# Tuning a minibinder against a DUF4262 domain-containing protein

The most distinctive residue at this site is the target's N-terminal methionine, which offers both a flexible, greasy side chain for packing and a backbone for hydrogen bonding. The target is a DUF4262 domain-containing protein from Bacteroidota, and its partner is a helical minibinder of 74 residues.

Target sequence: MTDEQIKEYFEKLNNNIKEYGYHVTNILESDSPGFCYSTGIYQTYKIPEIFISSLPKGLCSEIIENYVEAFKDGKEISLNEKLNFLTDRFPVYLIDVPITNLKEYVLSSIKIYGDKEFKYLQVIYPDIEGIFPNEAGYDYDQDIMGALKK

Starting binder: REDDYFEASAIDFLFGVSAFIGSASPEARRIFEELRAALEDRERREELARRLYDALSPEDRARLRRVKGFPFSQ

The two are predicted to dock like this:
């Protein structure tokens, strides 16, 4: 990958932030689960960015878009309780995530924000049986980057 | 605002390794530059990733294992 390809990638990312308010980055699964994160929501709207472990690209984009639209519509977006409006498929929690836990994950946001402050929430979702990661029998491969209460 | 999975994974890989590769041996740095040029070739990048791992110190091997998306999806 050339320096010019890297430059073009970040030009696209910055253009998306200018035009749409944020950019959505999707990282392929490898030895660890894939993940998705936003860049620009904090700068544009002064609300936390979104991190999602292991969900498909289309669903991640849907959830992030609905989060931003809920804010723009003046909806109360509560942490640490089940929300039913981020996707029709299942309820989710939003939990705080310290940036130190995401240092190896949200690399484009670290690059874009540099020394500026930014914050992340993680979307926590259930498995196919409706079991959440803090419950017995949970069987999905979701990485939990913040404190999830029982 | 759609993203290319390959480009994003390649960027995160390059930034993840860049955090420590500058202080690695000349051999490790040379393999890394070769790997950077060969990222689109799955078999070649997997071979180069193994060679890079073998050329790194034990500490830097642990760092390489924590780089997300490496060596991209299987």

All structures and binding outcomes here are computed, with no experiment behind them. Each mutant is built on and compared with the incumbent, meaning the best design so far.

## Phe6→Ile, Arg36→His and Ala37→Leu

Binder Arg36 hydrogen-bonds to the backbone of target Met1 and forms a salt bridge with target Asp3. Binder Phe6 and Ala37 only graze target Leu28 and Met1, respectively. Together, these mutations are predicted to be highly detrimental to binding.

No reliable bound arrangement emerges. Histidine is shorter than arginine and mostly uncharged, so a lost salt bridge is a reasonable suspect, though any of the three mutations could contribute.

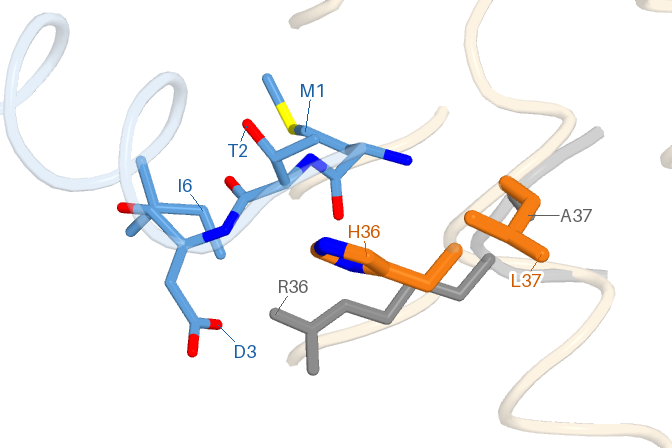
Arg36→His and Ala37→Leu overlaid on the earlier pose near target Met1 and Asp3, with old side chains gray, new ones orange and target residues blue. Only one of the repeated predictions is pictured each time, with dashes for its possible hydrogen bonds; some don't hold up in repeat predictions, and the text doesn't count them.

## Asp3→Leu

The binder's own Asp3 lies against target Tyr9 and His23, hydrogen-bonds to that tyrosine and pairs with target Lys12, while its backbone bonds to target Lys57. With leucine here, the predicted grip loosens.

The mutant's placement is uncertain. Leucine can make neither of the side chain's polar interactions, which may explain the loss.

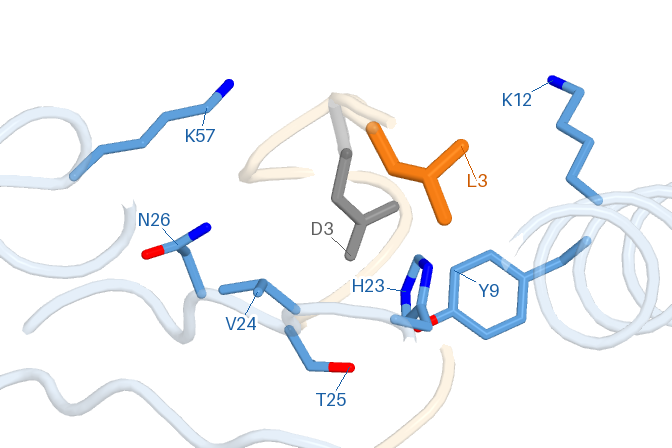
Asp3→Leu beside target Tyr9, Lys12, His23 and Lys57.

## Phe15→Gln

Phe15, on the binder's first helix, rests against target Phe10 and Lys111. Changing it to glutamine is likely a major setback.

The complex is no longer modelled with confidence. An aromatic ring and a lysine's hydrocarbon stem make a greasy surface, which a polar amide probably covers poorly.

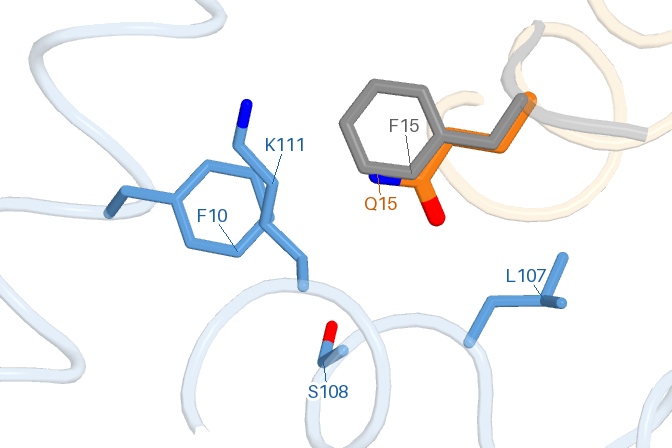
Phe15→Gln overlaid on the earlier pose near target Phe10, Leu107 and Lys111.

## Lys68→Ile

Binder Lys68 reaches from a loop to target Phe35 and Tyr105, hydrogen-bonding to the latter. With isoleucine in its place, the binder is expected to fall far behind the incumbent.

There is no dependable pose to inspect. Lysine can lay its long chain along aromatic rings while its tip donates a hydrogen bond, and short, branched isoleucine presumably cannot fill that double role.

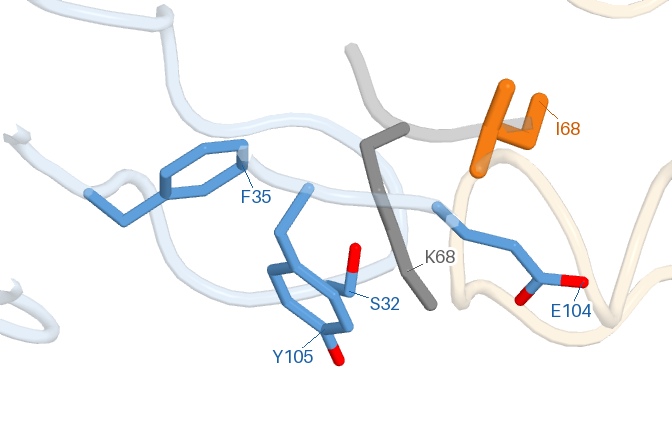
Lys68→Ile overlaid on the earlier pose near target Phe35 and Tyr105.

## Arg1→Asn

At the binder's N-terminus, Arg1 touches target Asn16, Tyr20 and Tyr22, with a hydrogen bond to Tyr22. Applied to this binder, asparagine is predicted to harm binding severely.

No convincing complex forms in the model. Asparagine may be too small to cover the tyrosines as arginine does in this design. The starting binder remains the incumbent.

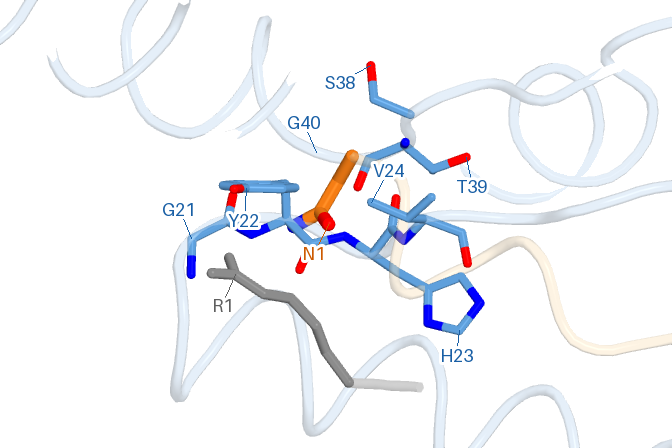
Arg1→Asn overlaid on the earlier pose near target Tyr22 and His23.

## Glu7→Phe, Phe72→Leu and Gln74→Tyr

Binder Glu7, on the first helix, leans on target Tyr9 and pairs with target Lys12. In the binder's tail, Phe72 makes no lasting contact and Gln74 just brushes target Glu29. The modelled grip of this mutant neither tightens nor loosens, so the incumbent stays.

The new Phe7 touches target Met1, and neither tail replacement engages. Binder Asp12 gains a hydrogen bond to target Tyr37, and binder Pro71 meets target Leu28. Meanwhile, binder Glu2 lets go of target Lys57, and binder Asp3 loses its bond to target Tyr9. These gains and losses may cancel.

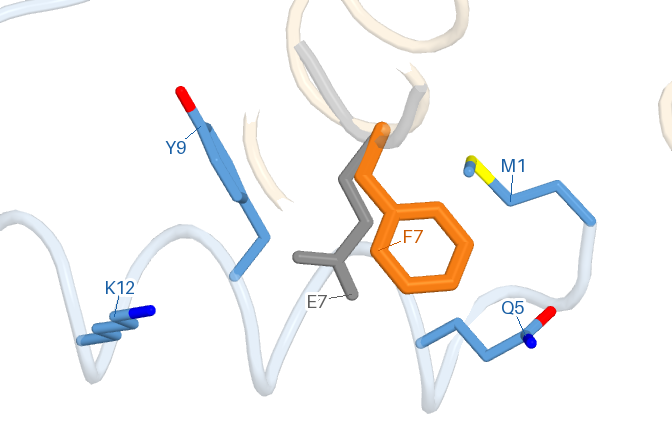
Glu7→Phe with target Met1, Tyr9 and Lys12.

## Gly16→Val, Arg66→Lys and Ser73→Asn

Arg66, on the binder's fourth helix, forms a salt bridge with target Glu104. Binder Gly16 and Ser73 have only glancing contact with target Leu107 and Glu29, respectively. This combination is likely a large step backward.

The binder cannot be placed reliably. Valine could crowd the space that glycine leaves, or lysine could match the glutamate less well than arginine's forked tip, but the effects cannot be separated.

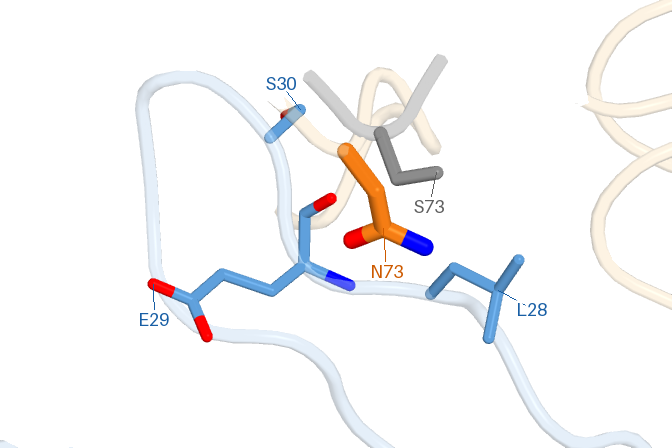
Ser73→Asn near target Leu28, Glu29 and Ser30.

## Tyr5→Asp, Ile11→Val and Leu14→Ile

All three sit on the binder's first helix. Tyr5 contacts target Asn26, Leu28 and Lys57, bonding to the lysine's backbone. Ile11 nestles among target Met1, Ile6, Tyr9 and Phe10, and Leu14 touches target Met1. With these mutations, the binder is predicted to outbind the incumbent by a wide margin, and all three carry forward.

Binder Asp5 keeps the same neighbors while making a hydrogen bond to target Asn26 and a salt bridge with target Lys57. Val11 gives up target Ile6, which Ile14 picks up. Elsewhere, binder Ala8 meets target Tyr9 and binder Asp12 bonds to target Tyr37, while binder Glu2 releases target Lys57 and binder Asp3 loses its bond to target Tyr9. The new charge pair is an attractive explanation, but the hydrophobic repacking could matter as much.

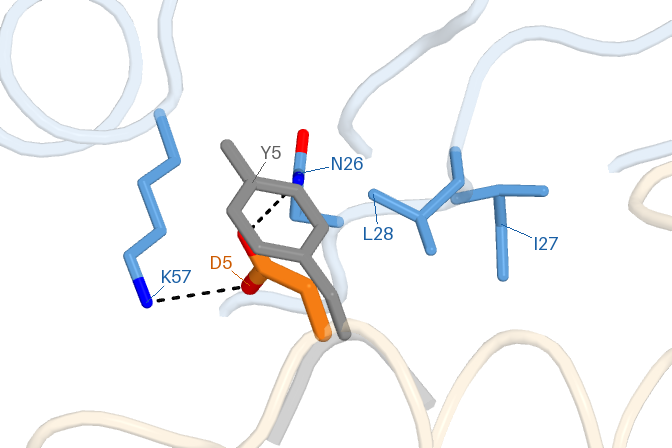
Tyr5→Asp with target Asn26, Leu28 and Lys57.

## Arg1→Phe

In the new incumbent, binder Arg1 has no persistent contact with the target. Phenylalanine here is predicted to be neutral for binding, and it is not kept.

The ring finds no steady partner either. The contrast with Arg1→Asn suggests that this position matters only while the terminus engages the target, although the replacement differs too.

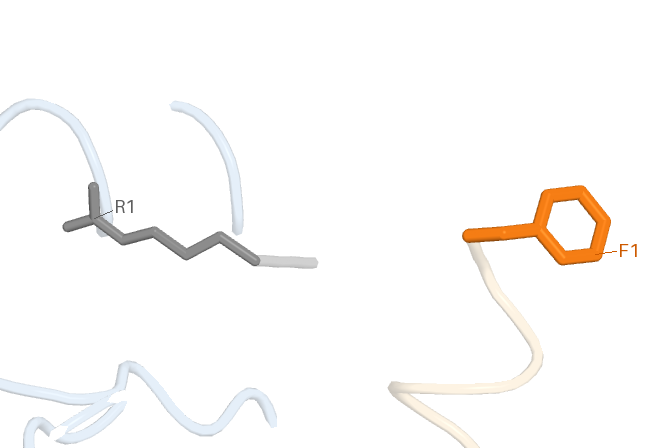
Arg1→Phe with the old binder overlaid on the new pose and no target residue close enough to draw.

## Phe15→Leu

Binder Phe15 now contacts target Ile6, Phe10 and Lys111. With leucine, the computed grip tightens, and this mutant becomes the incumbent.

Leu15 keeps target Phe10 and Lys111 and trades Ile6 for Leu107, while binder Glu7 loses a contact with target Met1. Taken with the glutamine result, this suggests that the patch needs a hydrophobe and fits leucine's shape better than a flat ring.

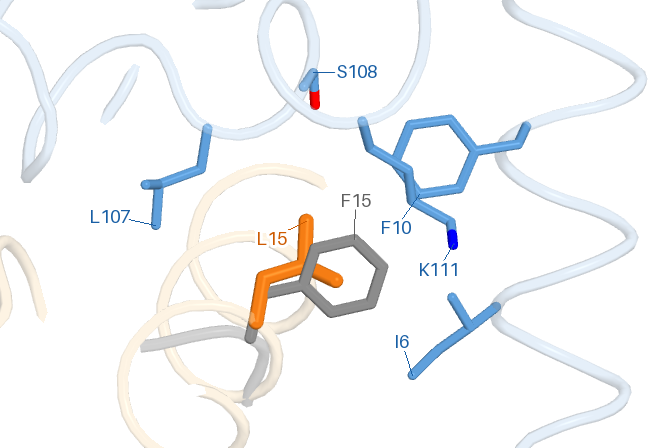
Phe15→Leu among target Ile6, Phe10, Leu107 and Lys111.

## Val11→Phe

In this incumbent, binder Val11 touches target Met1, Ile6, Tyr9 and Phe10. Enlarging it to phenylalanine is likely a setback.

The ring reaches the same residues, but binder Leu15 loses contact with target Phe10. The extra bulk probably interferes with that neighbor, one helical turn away.

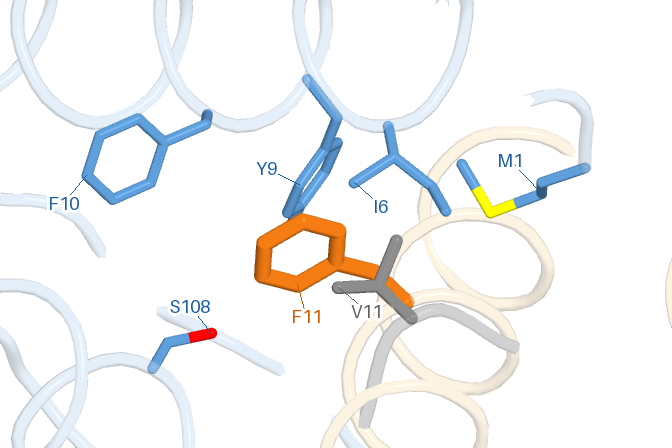
Val11→Phe among target Met1, Ile6, Tyr9 and Phe10.

## Ile14→Leu, Leu15→Lys and Lys68→His

On the binder, Ile14 covers target Met1 and Ile6, Leu15 covers target Phe10, Leu107 and Lys111, and Lys68 holds target Phe35 and Tyr105. As long as these mutations are included, the binder is expected to trail the incumbent badly.

The model yields no trustworthy pose. Lys15 would put a positive charge on a greasy patch beside target Lys111, and His68 lacks lysine's reach. Both are plausible causes, though neither is tested alone.

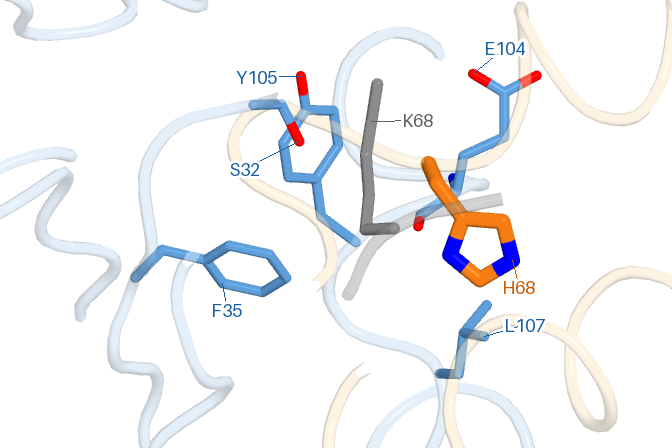
Lys68→His overlaid on the earlier pose near target Phe35 and Tyr105.

## Ser9→Thr

Binder Ser9, on the first helix, hydrogen-bonds to the backbone of target Leu28. Threonine here is predicted to benefit binding, and it carries forward into a new incumbent.

The hydrogen bond persists and nothing new appears, so the contacts do not explain the gain. Threonine's extra methyl group might help hold the hydroxyl in position.

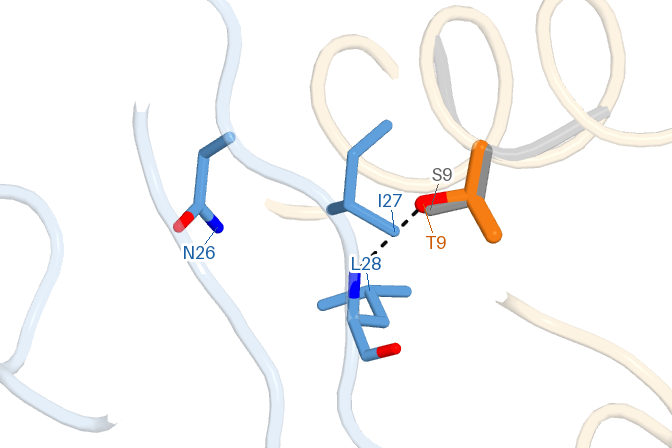
Ser9→Thr beside target Asn26, Ile27 and Leu28.

## Ala10→Tyr

Next along the binder's helix, Ala10 sits against target Met1. The predicted hold of the tyrosine mutant weakens.

Tyr10 still touches only that methionine, and binder Val11 loses target Ile6. As with Val11→Phe, a large ring seems to disturb nearby packing without finding new partners.

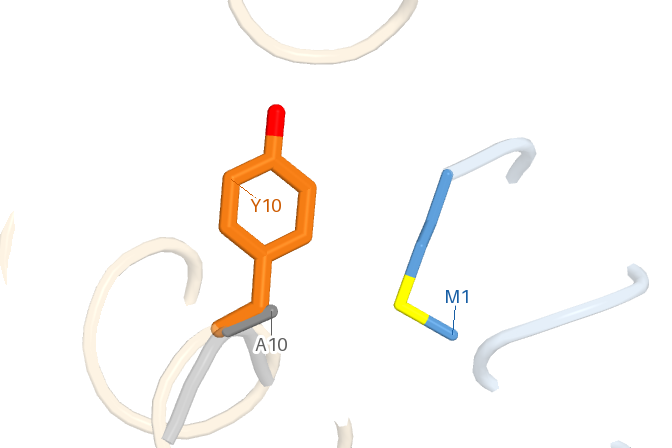
Ala10→Tyr next to target Met1.

## Glu7→Gln, Arg36→Val and Arg66→Tyr

Binder Glu7, Arg36 and Arg66 form salt bridges with target Lys12, Asp3 and Glu104, respectively. Replacing all three is likely a serious loss.

Gln7 touches target Met1 and Tyr9, Val36 rests on target Met1 and keeps the backbone-to-backbone bond, and Tyr66 has no stable partner. Binder Asp4 takes over target Lys12, while binder Val11 loses target Ile6. Removing the original charge pairs probably drives the decline, but their individual shares are unknown.

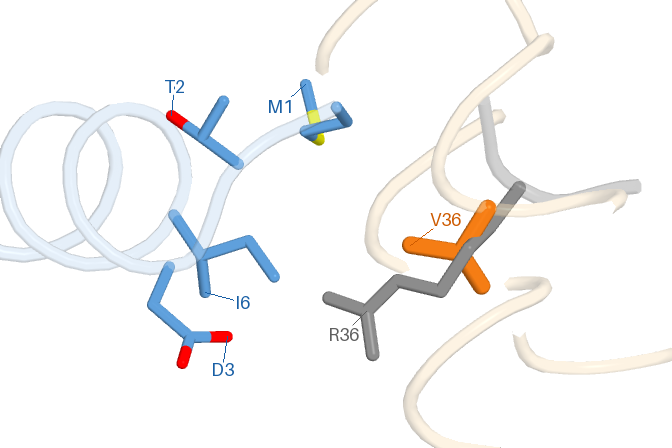
Arg36→Val near target Met1 and Asp3.

## Ser73→His

In the binder's tail, Ser73 touches target Ser30 and hydrogen-bonds to target Asp31. With histidine, the binder is expected to track the incumbent closely, so serine stays.

His73 lies against target Asp31 without the hydrogen bond, which suggests that this peripheral bond is replaceable.

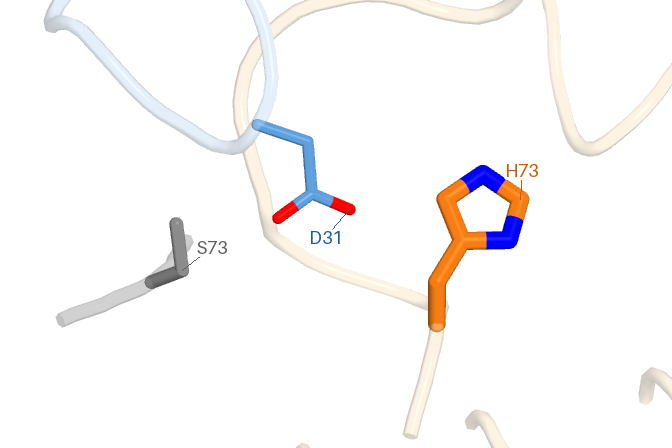
Ser73→His beside target Asp31, with the old binder overlaid on the new pose.

## What this target wants from a binder

The best design overall carries Tyr5→Asp, Ser9→Thr, Ile11→Val, Leu14→Ile and Phe15→Leu. Its interface is modelled with confidence, and it is predicted to bind far better than the start.

Final binder: REDDDFEATAVDFILGVSAFIGSASPEARRIFEELRAALEDRERREELARRLYDALSPEDRARLRRVKGFPFSQ

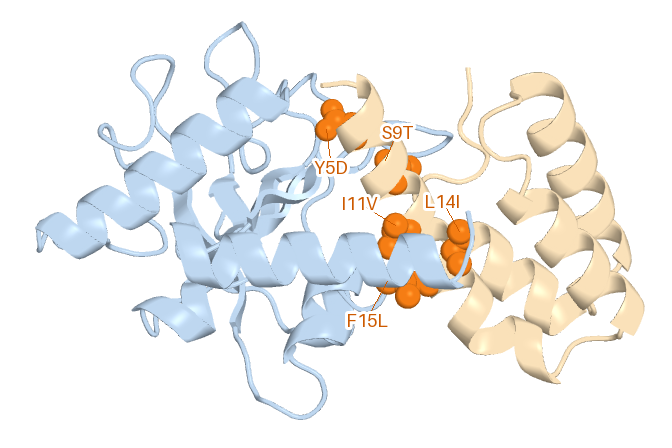
The final complex, with the target pale blue, the binder pale orange and side chains that differ from the start as orange spheres.

The predictions favor a first helix with compact hydrophobes. Binder Ala10, Val11, Ile14 and Leu15 together cover target Met1, Ile6, Tyr9, Phe10 and Leu107. Beside them, the favored design has matched polar groups: Asp5 for target Asn26 and Lys57, Thr9 for the backbone of target Leu28, and Asp12 for target Tyr37 and Ser108.

Around that core, the predictions favor keeping the charges of binder Glu7, Arg36 and Arg66 as a set, along with a long, hydrogen-bonding Lys68 against target Phe35 and Tyr105. Binder positions 1 and 73 look more forgiving in the later designs. The things to avoid are bulky rings at binder positions 10 and 11, a polar side chain at 15, a short hydrophobe at 68, and stripping out the salt bridges together.